The target was the FKBP-type PPIase domain of the 46 kDa FK506-binding nuclear protein from Spodoptera frugiperda.

Target sequence: GKVVMVYYEGRLKQNNKMFDNCVKGPGFKFRLGSKEVISGWDVGIAGMKVGGKRKIVCPPAMAYGAKGSPPVIPPNSTLVFEVDLKNVK

Starting binder, a nanobody (VHH) numbered sequentially along its chain: EVKLVESGGGLVQPGGSLRLSCAASGFTIDGYIMGWYRQTPGKQRDLVADIYDPRLIRYGDSVKGRFTISRDNTKNTVYLQMNSLKPEDTAVYYCAARRIVQLRFPYWGQGTQVTVSS

Predicted starting complex, target first:
Amino acid sequence: GKVVMVYYEGRLKQNNKMFDNCVKGPGFKFRLGSKEVISGWDVGIAGMKVGGKRKIVCPPAMAYGAKGSPPVIPPNSTLVFEVDLKNVK
Amino acid sequence: EVKLVESGGGLVQPGGSLRLSCAASGFTIDGYIMGWYRQTPGKQRDLVADIYDPRLIRYGDSVKGRFTISRDNTKNTVYLQMNSLKPEDTAVYYCAARRIVQLRFPYWGQGTQVTVSS
Repeated sequence: GKVVMVYYEGRLKQNNKMFDNCVKGPGFKFRLGSKEVISGWDVGIAGMKVGGKRKIVCPPAMAYGAKGSPPVIPPNSTLVFEVDLKNVK
Repeated sequence: EVKLVESGGGLVQPGGSLRLSCAASGFTIDGYIMGWYRQTPGKQRDLVADIYDPRLIRYGDSVKGRFTISRDNTKNTVYLQMNSLKPEDTAVYYCAARRIVQLRFPYWGQGTQVTVSS
């Protein structure tokens, strides 16, 4: 339920292509555990400490499944994130 | 405070054109999927177009070929050029923004009315 701020990079596992990053500035803020983000993030970021870094591998079932997320994420994509927890409120 | 403000709506005759703008403040649109949705009374919001970058654009079937979405990250603004307007394009048009990891658009504008009528 806490609001977290992260830096991250996201890549498609199948071709290692980066589809998103947030590595400068105030970071990306969301409420953890509230289904604001894909479930792989809510599960994978839980328990991190400020200053911690984690590689999170999200299979389709914990990301966007068979539908993907057009226009960016193809169907049945495994997503790989490097996440750096910058702040917790 | 995150804010999306649409402009450019109005009344236009069939076959006419309008250009909608959505100015963002409180965040930079770089890295966001920016989208336009429209809604008529009693219906769900329908995708009109969304854009991540110039190579990653999606259009709704009913507007493909007539509408063009674009973005200008230096002006923190996204645009919708609407050509060959039809009465069925009449709706409130909403600008929306999300990161790819977000399941729903957390940010929506107030909407701008587009009316296509003789």

All structures and effects on binding described here came from computation, not measurement.

## Variant 1: R58Y+I100W

R58Y+I100W was expected to reduce affinity greatly relative to the starting design, the initial reference. In that design, CDR2 residue R58 lay against target P70, while CDR3 residue I100 nestled among target F19, D20, V72 and I73. The variant could not be placed reliably on the target. An indole may have been too large for the isoleucine's site, although neither substitution was tested alone.

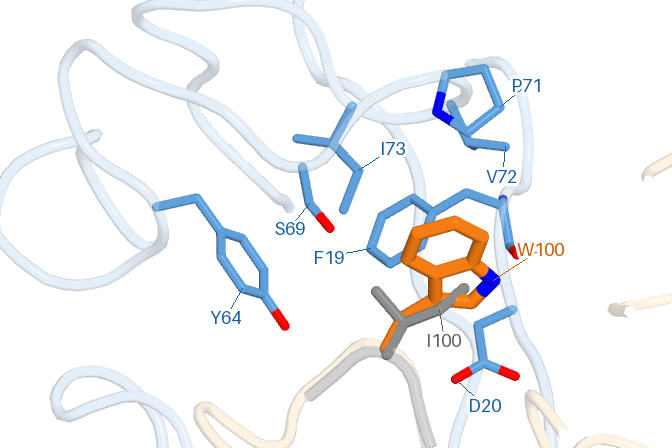
I100W, with the old side chain in gray, the new one in orange and target residues, including F19, D20, V72 and I73, in blue. Each close-up shows one of several predicted models, with close polar atoms joined by dashes; the discussion ignores those that don't recur across predictions.

## Variant 2: R99K+V101G

A large loss of affinity was predicted for R99K+V101G, both in CDR3. R99 had formed a salt bridge with target D20 and a hydrogen bond to the backbone of target N21, and V101 had rested against the target's aromatic F28, W41 and F81. No dependable complex emerged. Lysine keeps the charge but lacks arginine's branched hydrogen-bonding group, and glycine has no side chain to bury, so either could have contributed.

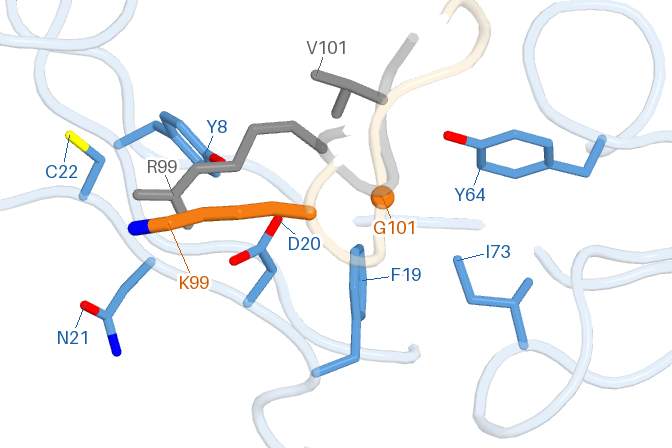
R99K+V101G near target Y8, F19, D20, N21 and Y64.

## Variant 3: R58S+Q102D

R58S+Q102D was expected to reduce affinity. Binder position 58 exchanged its contact with target P70 for one with P71. In CDR3, D102 still touched target F28 but lacked the hydrogen bond that the Q102 backbone had made with target Y64. That loss may have mattered, and new contacts from binder D50 and R104 did not rescue the pair.

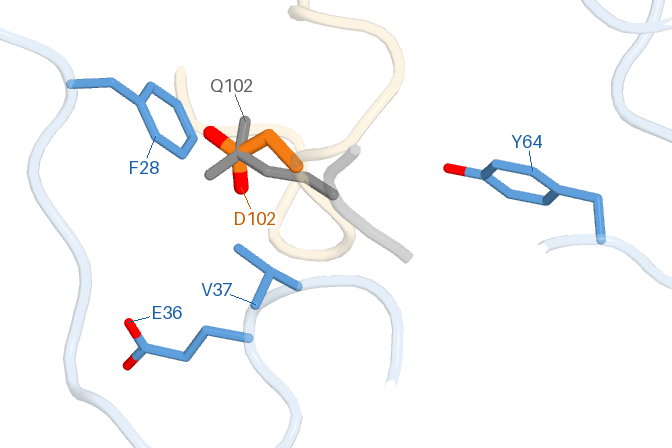
Q102D beside target F28, E36, V37 and Y64.

## Variant 4: I100Q+V101W

With I100Q+V101W, predicted affinity fell sharply. The original aliphatic residues had supplied much of the nonpolar contact, and their backbones had hydrogen-bonded to target Y64 and I38, respectively. The variant had no trustworthy binding mode, plausibly because it offered a polar amide and a bulky ring to sites suited to compact hydrocarbons.

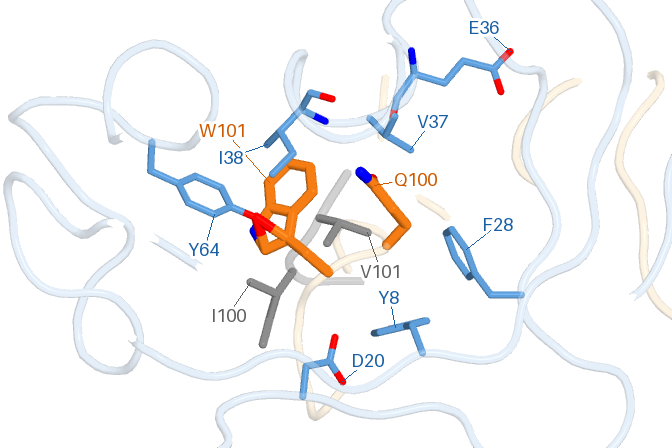
I100Q+V101W with target D20, F28, V37, I38 and Y64.

## Variant 5: L103F

The single CDR3 substitution L103F was expected to reduce affinity. Like leucine, phenylalanine made a main-chain hydrogen bond with target E36 and lay against target V37 and Y64, but it no longer contacted target I38. The flat ring probably fitted this nonpolar patch less closely than the branched chain had.

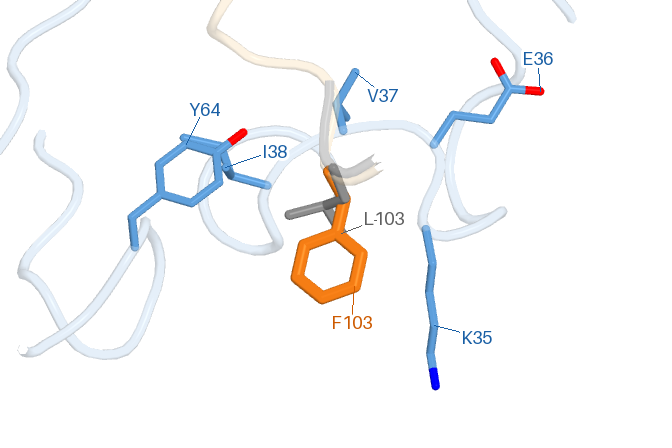
L103F against target E36, V37, I38 and Y64.

## Variant 6: L103P

L103P was expected to enhance affinity greatly, and this variant became the reference. Proline, which has no amide hydrogen, gave up the main-chain bond with target E36 but retained contact with target V37, I38 and Y64. Hydrogen bonds also appeared from binder R99 to target Y8 and from binder R104 to the backbone of target K35. Because its ring restricts backbone rotation, proline may have held CDR3 in a shape complementary to the site.

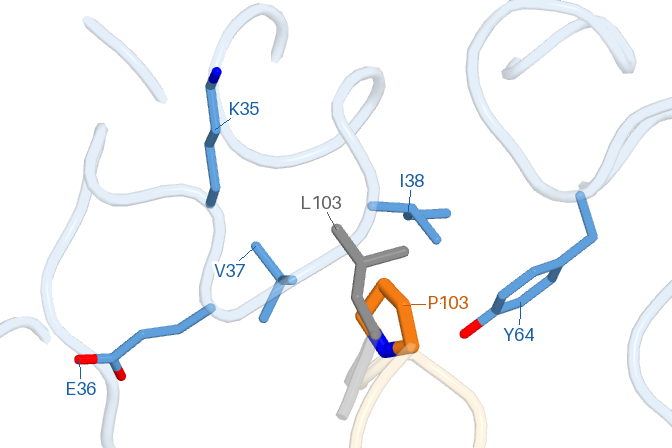
L103P against target K35, E36, V37, I38 and Y64.

## Variant 7: R58Y+R99Y

Adding R58Y+R99Y to the new reference was predicted to reduce affinity severely. Y58 covered both target P70 and P71. Y99, however, kept only the contact with target F28, losing arginine's salt bridge to target D20 and its hydrogen bonds to Y8 and N21. The loss of this polar network was the likelier cause, since an aromatic ring can mimic arginine's flat surface but not its charge.

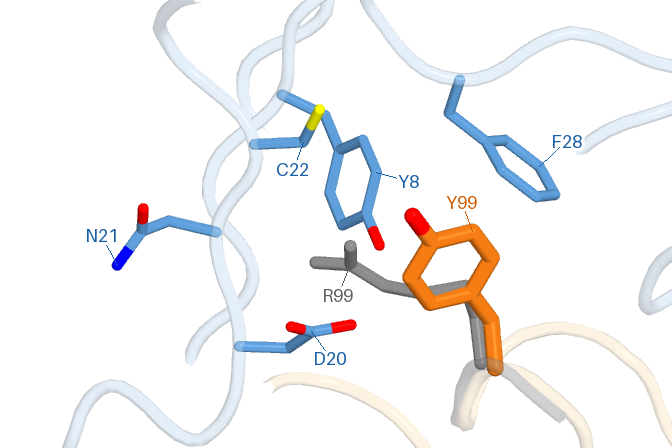
R99Y among target Y8, D20, N21, C22 and F28.

## Variant 8: D50L+Y52M

The CDR2 pair D50L+Y52M left expected affinity essentially unchanged and was not retained. D50 had only grazed target P70 and P71, whereas L50 settled against P71. M52 preserved tyrosine's contact with target V72 but not its hydrogen bond to the backbone of target F19. Gains and losses may have cancelled, or both substitutions may have mattered little.

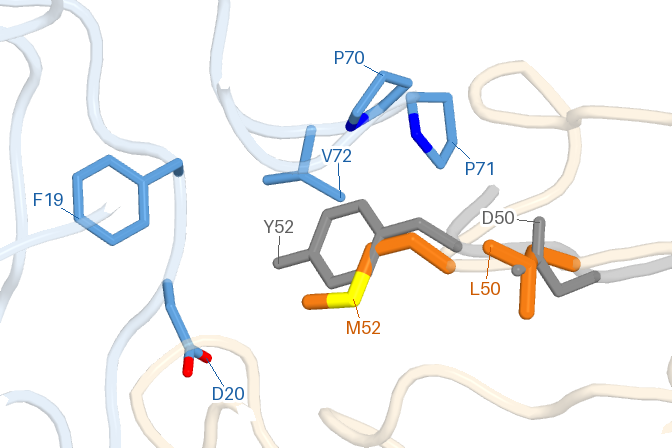
D50L+Y52M near target F19, P70, P71 and V72.

## Variant 9: Y52L+R104A

Reduced affinity was predicted for Y52L+R104A. L52 stayed against target V72 without bonding to the F19 backbone. In CDR3, A104 lost arginine's hydrogen bond to the backbone of target K35 and made no lasting contact, while binder I33 parted from target P71. The contacts did not reveal which substitution was responsible, particularly as variant 8 had lost the F19 bond at no net cost.

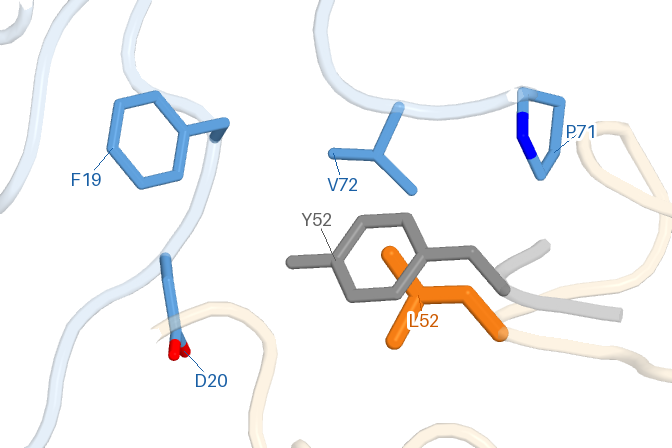
Y52L beside target F19, D20, P71 and V72.

## Variant 10: G31K+Y52W

G31K+Y52W was expected to reduce affinity substantially. In CDR1, where glycine had merely brushed target D20, K31 hydrogen-bonded to target N21. W52 lay on target P71 and V72 but lacked the bond to the F19 backbone. Since variants with the smaller methionine or leucine had fared less badly, the bulk of tryptophan was a possible cause, though a cost from K31 could not be excluded.

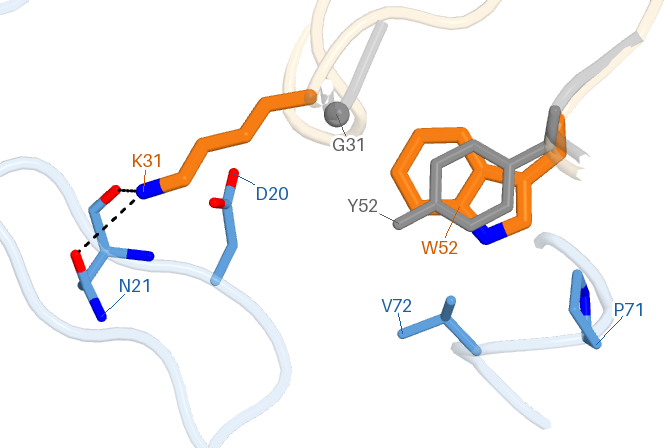
G31K+Y52W near target D20, N21, P71 and V72, with the old binder superimposed on the new pose.

## Variant 11: I100R

On its own, I100R brought a steep drop in predicted affinity. Arginine still contacted target F19, V72 and I73 and added hydrogen bonds to target S69, but it lost the packing against target D20. Nearby, binder Y52 switched its hydrogen bond from target F19 to D20, and binder I33 left target P71 and V72. The new bonds probably could not repay the cost of fitting a long, charged side chain into a largely nonpolar site.

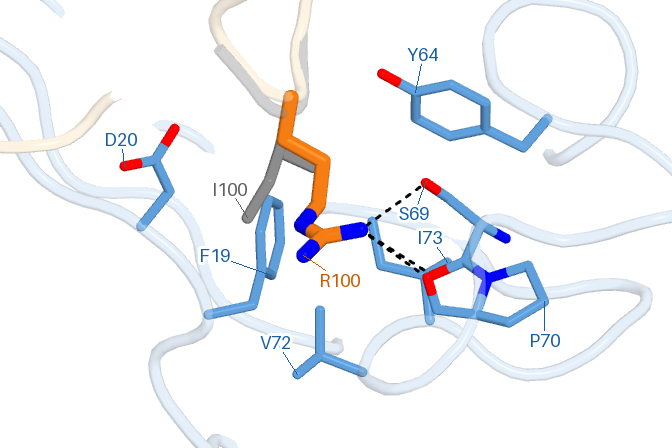
I100R among target F19, D20, S69, V72 and I73.

## Variant 12: R99W+P103L

R99W+P103L was expected to reduce affinity by a wide margin. The modelled complex was too uncertain for its contacts to be read. Restoring leucine undid the favorable substitution of variant 6, and tryptophan could not supply the charge that R99 had paired with target D20, so both probably contributed.

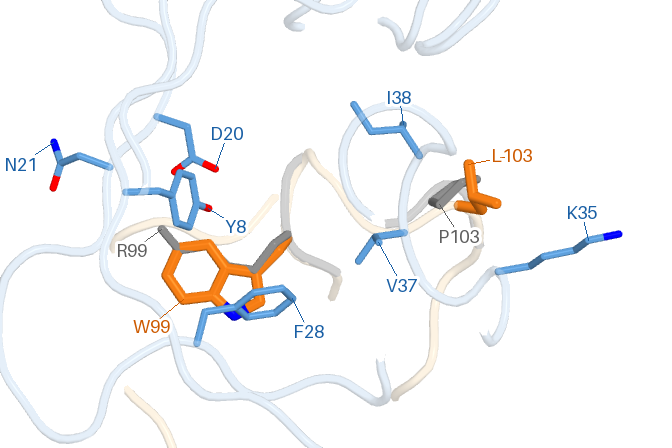
R99W+P103L with target Y8, D20, F28, V37 and I38.

## Variant 13: R98I

Predicted affinity was greatly reduced by R98I alone. This CDR3 arginine had hydrogen-bonded to target S69 and the backbone of target P70, and without it no reliable binding geometry was found. Isoleucine's short, nonpolar side chain cannot make such bonds, which suggested that R98 helped to fasten CDR3 to this target loop.

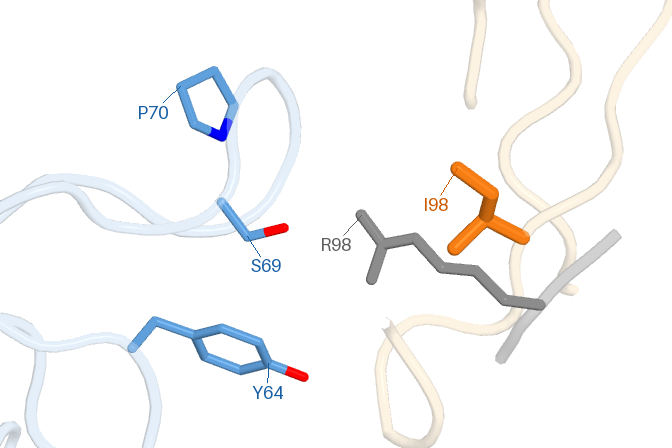
R98I near target Y64, S69 and P70.

## Variant 14: L56Q+R104Q

L56Q+R104Q was expected to enhance affinity, and both substitutions joined L103P in the reference. In CDR2, Q56 lay against target P71 and V72 as leucine had. Q104 gave up the bond to the target K35 backbone and found no stable partner. Elsewhere, binder Y52 gained a hydrogen bond to target D20, and binder I33 lost contact with target V72. These shifts did not clearly explain the gain, but they indicated that the K35 bond was dispensable.

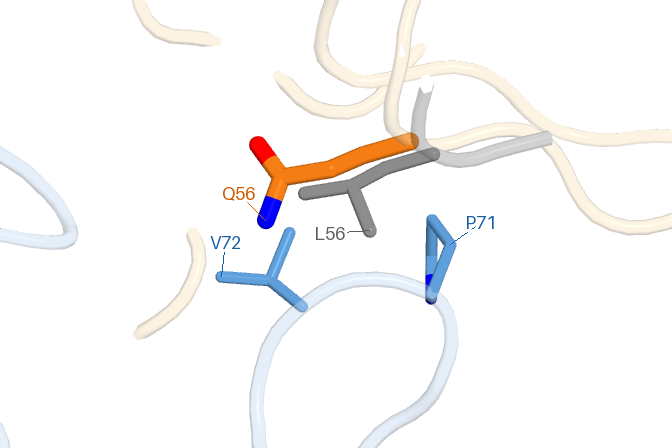
L56Q beside target P71 and V72.

## Variant 15: I33L+R58L

Enhanced affinity was predicted for I33L+R58L, and the pair was carried into the reference. CDR1 residue L33 touched target P71 as isoleucine had, while L58 extended arginine's contact with target P70 to include P71. Binder R98 lost its bond to the target P70 backbone. Leucine may have suited the nonpolar proline rings better than a charged side chain did, but its share of the gain was not isolated.

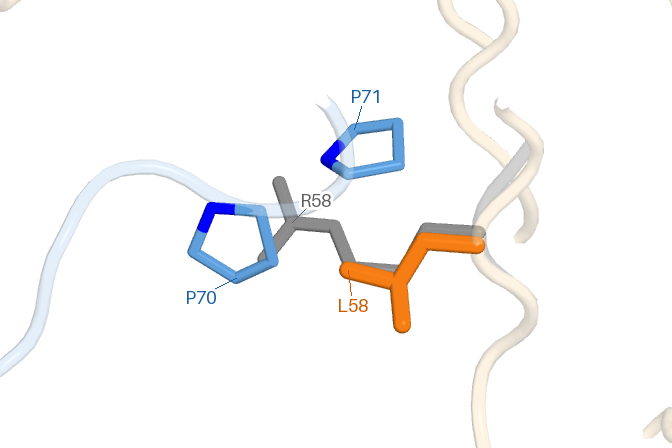
R58L against target P70 and P71.

## Variant 16: I100V+Q102R

I100V+Q102R was expected to reduce affinity markedly. Valine kept most of isoleucine's contacts, trading packing on target D20 for packing on Y64. R102 remained on target F28 and reached the K29 backbone, but its own backbone no longer bonded to target Y64, and binder R99 lost its bond to target Y8. The same Y64 bond had disappeared in variant 3, which hinted that glutamine supported the local loop geometry, although the smaller valine may also have been costly.

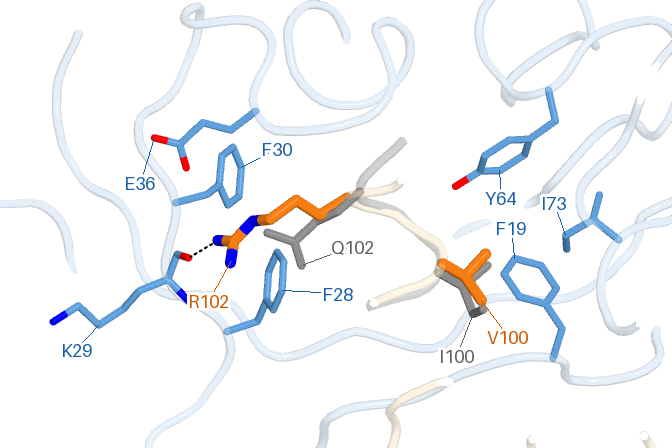
I100V+Q102R with target F19, F28, K29, Y64 and I73.

## Variant 17: D50L+I100Y

For D50L+I100Y, the expected reduction in affinity was large. L50 again met target P71, while binder L33 lost that contact. Y100 retained target F19, V72 and I73, lost D20, and hydrogen-bonded to the target backbone at S69, P70 and V72. Because D50L had been part of a neutral pair, tyrosine was the likelier cause. As with I100R, extra hydrogen bonds apparently did not make up for a poorer fit.

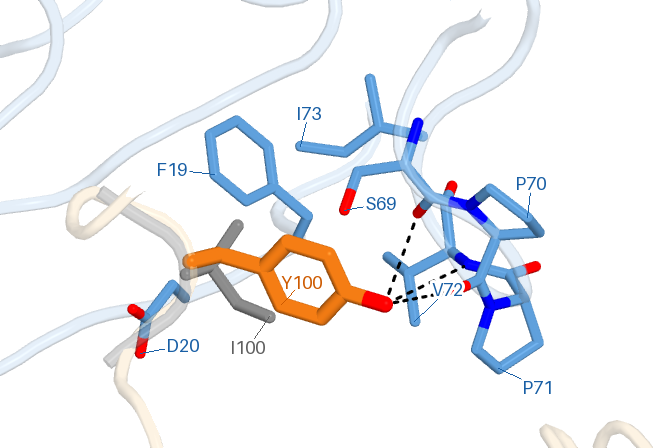
I100Y among target F19, S69, P70, V72 and I73.

## Variant 18: R99H+P103W

R99H+P103W was predicted to reduce affinity greatly. Histidine, shorter than arginine and mostly uncharged, kept the contacts with target Y8 and F28 but lost the D20 salt bridge and the N21 bond. W103 restored the main-chain bond with target E36 and lost contact with target V37. Both the missing charge and the removal of proline's constraint probably played a part.

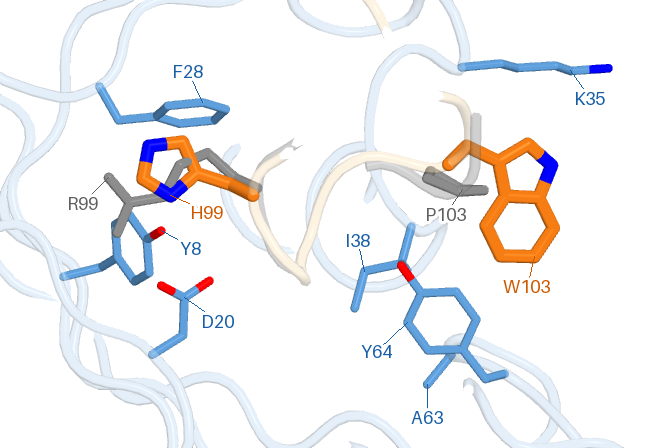
R99H+P103W with target Y8, D20, F28, I38 and Y64.

## The resulting design and the target's preferences

The best design was variant 15, which carried I33L+L56Q+R58L+L103P+R104Q. Its interface was modelled with confidence, and its expected affinity was far higher than that of the starting design.

Final sequence: EVKLVESGGGLVQPGGSLRLSCAASGFTIDGYLMGWYRQTPGKQRDLVADIYDPRQILYGDSVKGRFTISRDNTKNTVYLQMNSLKPEDTAVYYCAARRIVQPQFPYWGQGTQVTVSS

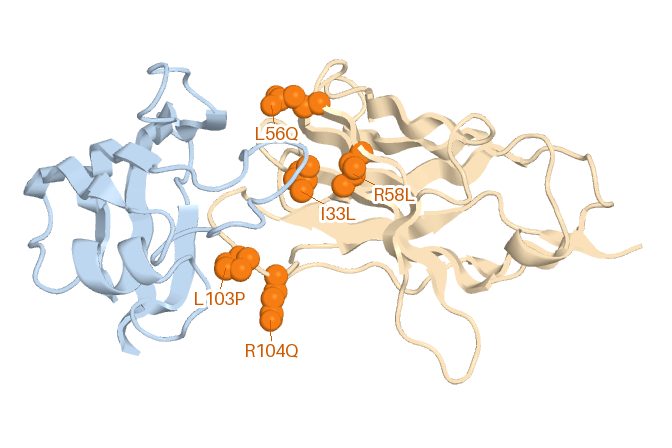
The whole final complex, with the target in pale blue, the binder in pale orange and the side chains that differ from the start as orange spheres.

The predictions favored an interface carried by binder residues 98 to 103 in CDR3. At its center they preferred compact aliphatic side chains: I100 against target F19, V72 and I73, and V101 against target F28, W41 and F81. Arginines supplied the polar anchors, with R98 bonding to target S69 and R99 engaging target Y8, D20 and N21. Glutamine at 102 went with a backbone bond to target Y64, and proline at 103, against target V37, I38 and Y64, gave the only large gain. The evidence for positions 98, 100 and 103 included single substitutions, whereas that for 99, 101 and 102 came only from pairs.

Around this core, the favored design placed L33, Q56 and L58 along the target's P70–P71 segment, kept Y52 bonded to target F19 and D20, and needed no steady contact from position 104. The predictions argued against bulky or charged residues at binder position 100, aromatic residues at 103, and replacement of either anchoring arginine. Pairs containing glycine or tryptophan at 101, or tryptophan at 52, also fared very poorly. Overall, close fit and a suitably constrained loop appeared to matter more for predicted affinity than added hydrogen bonds.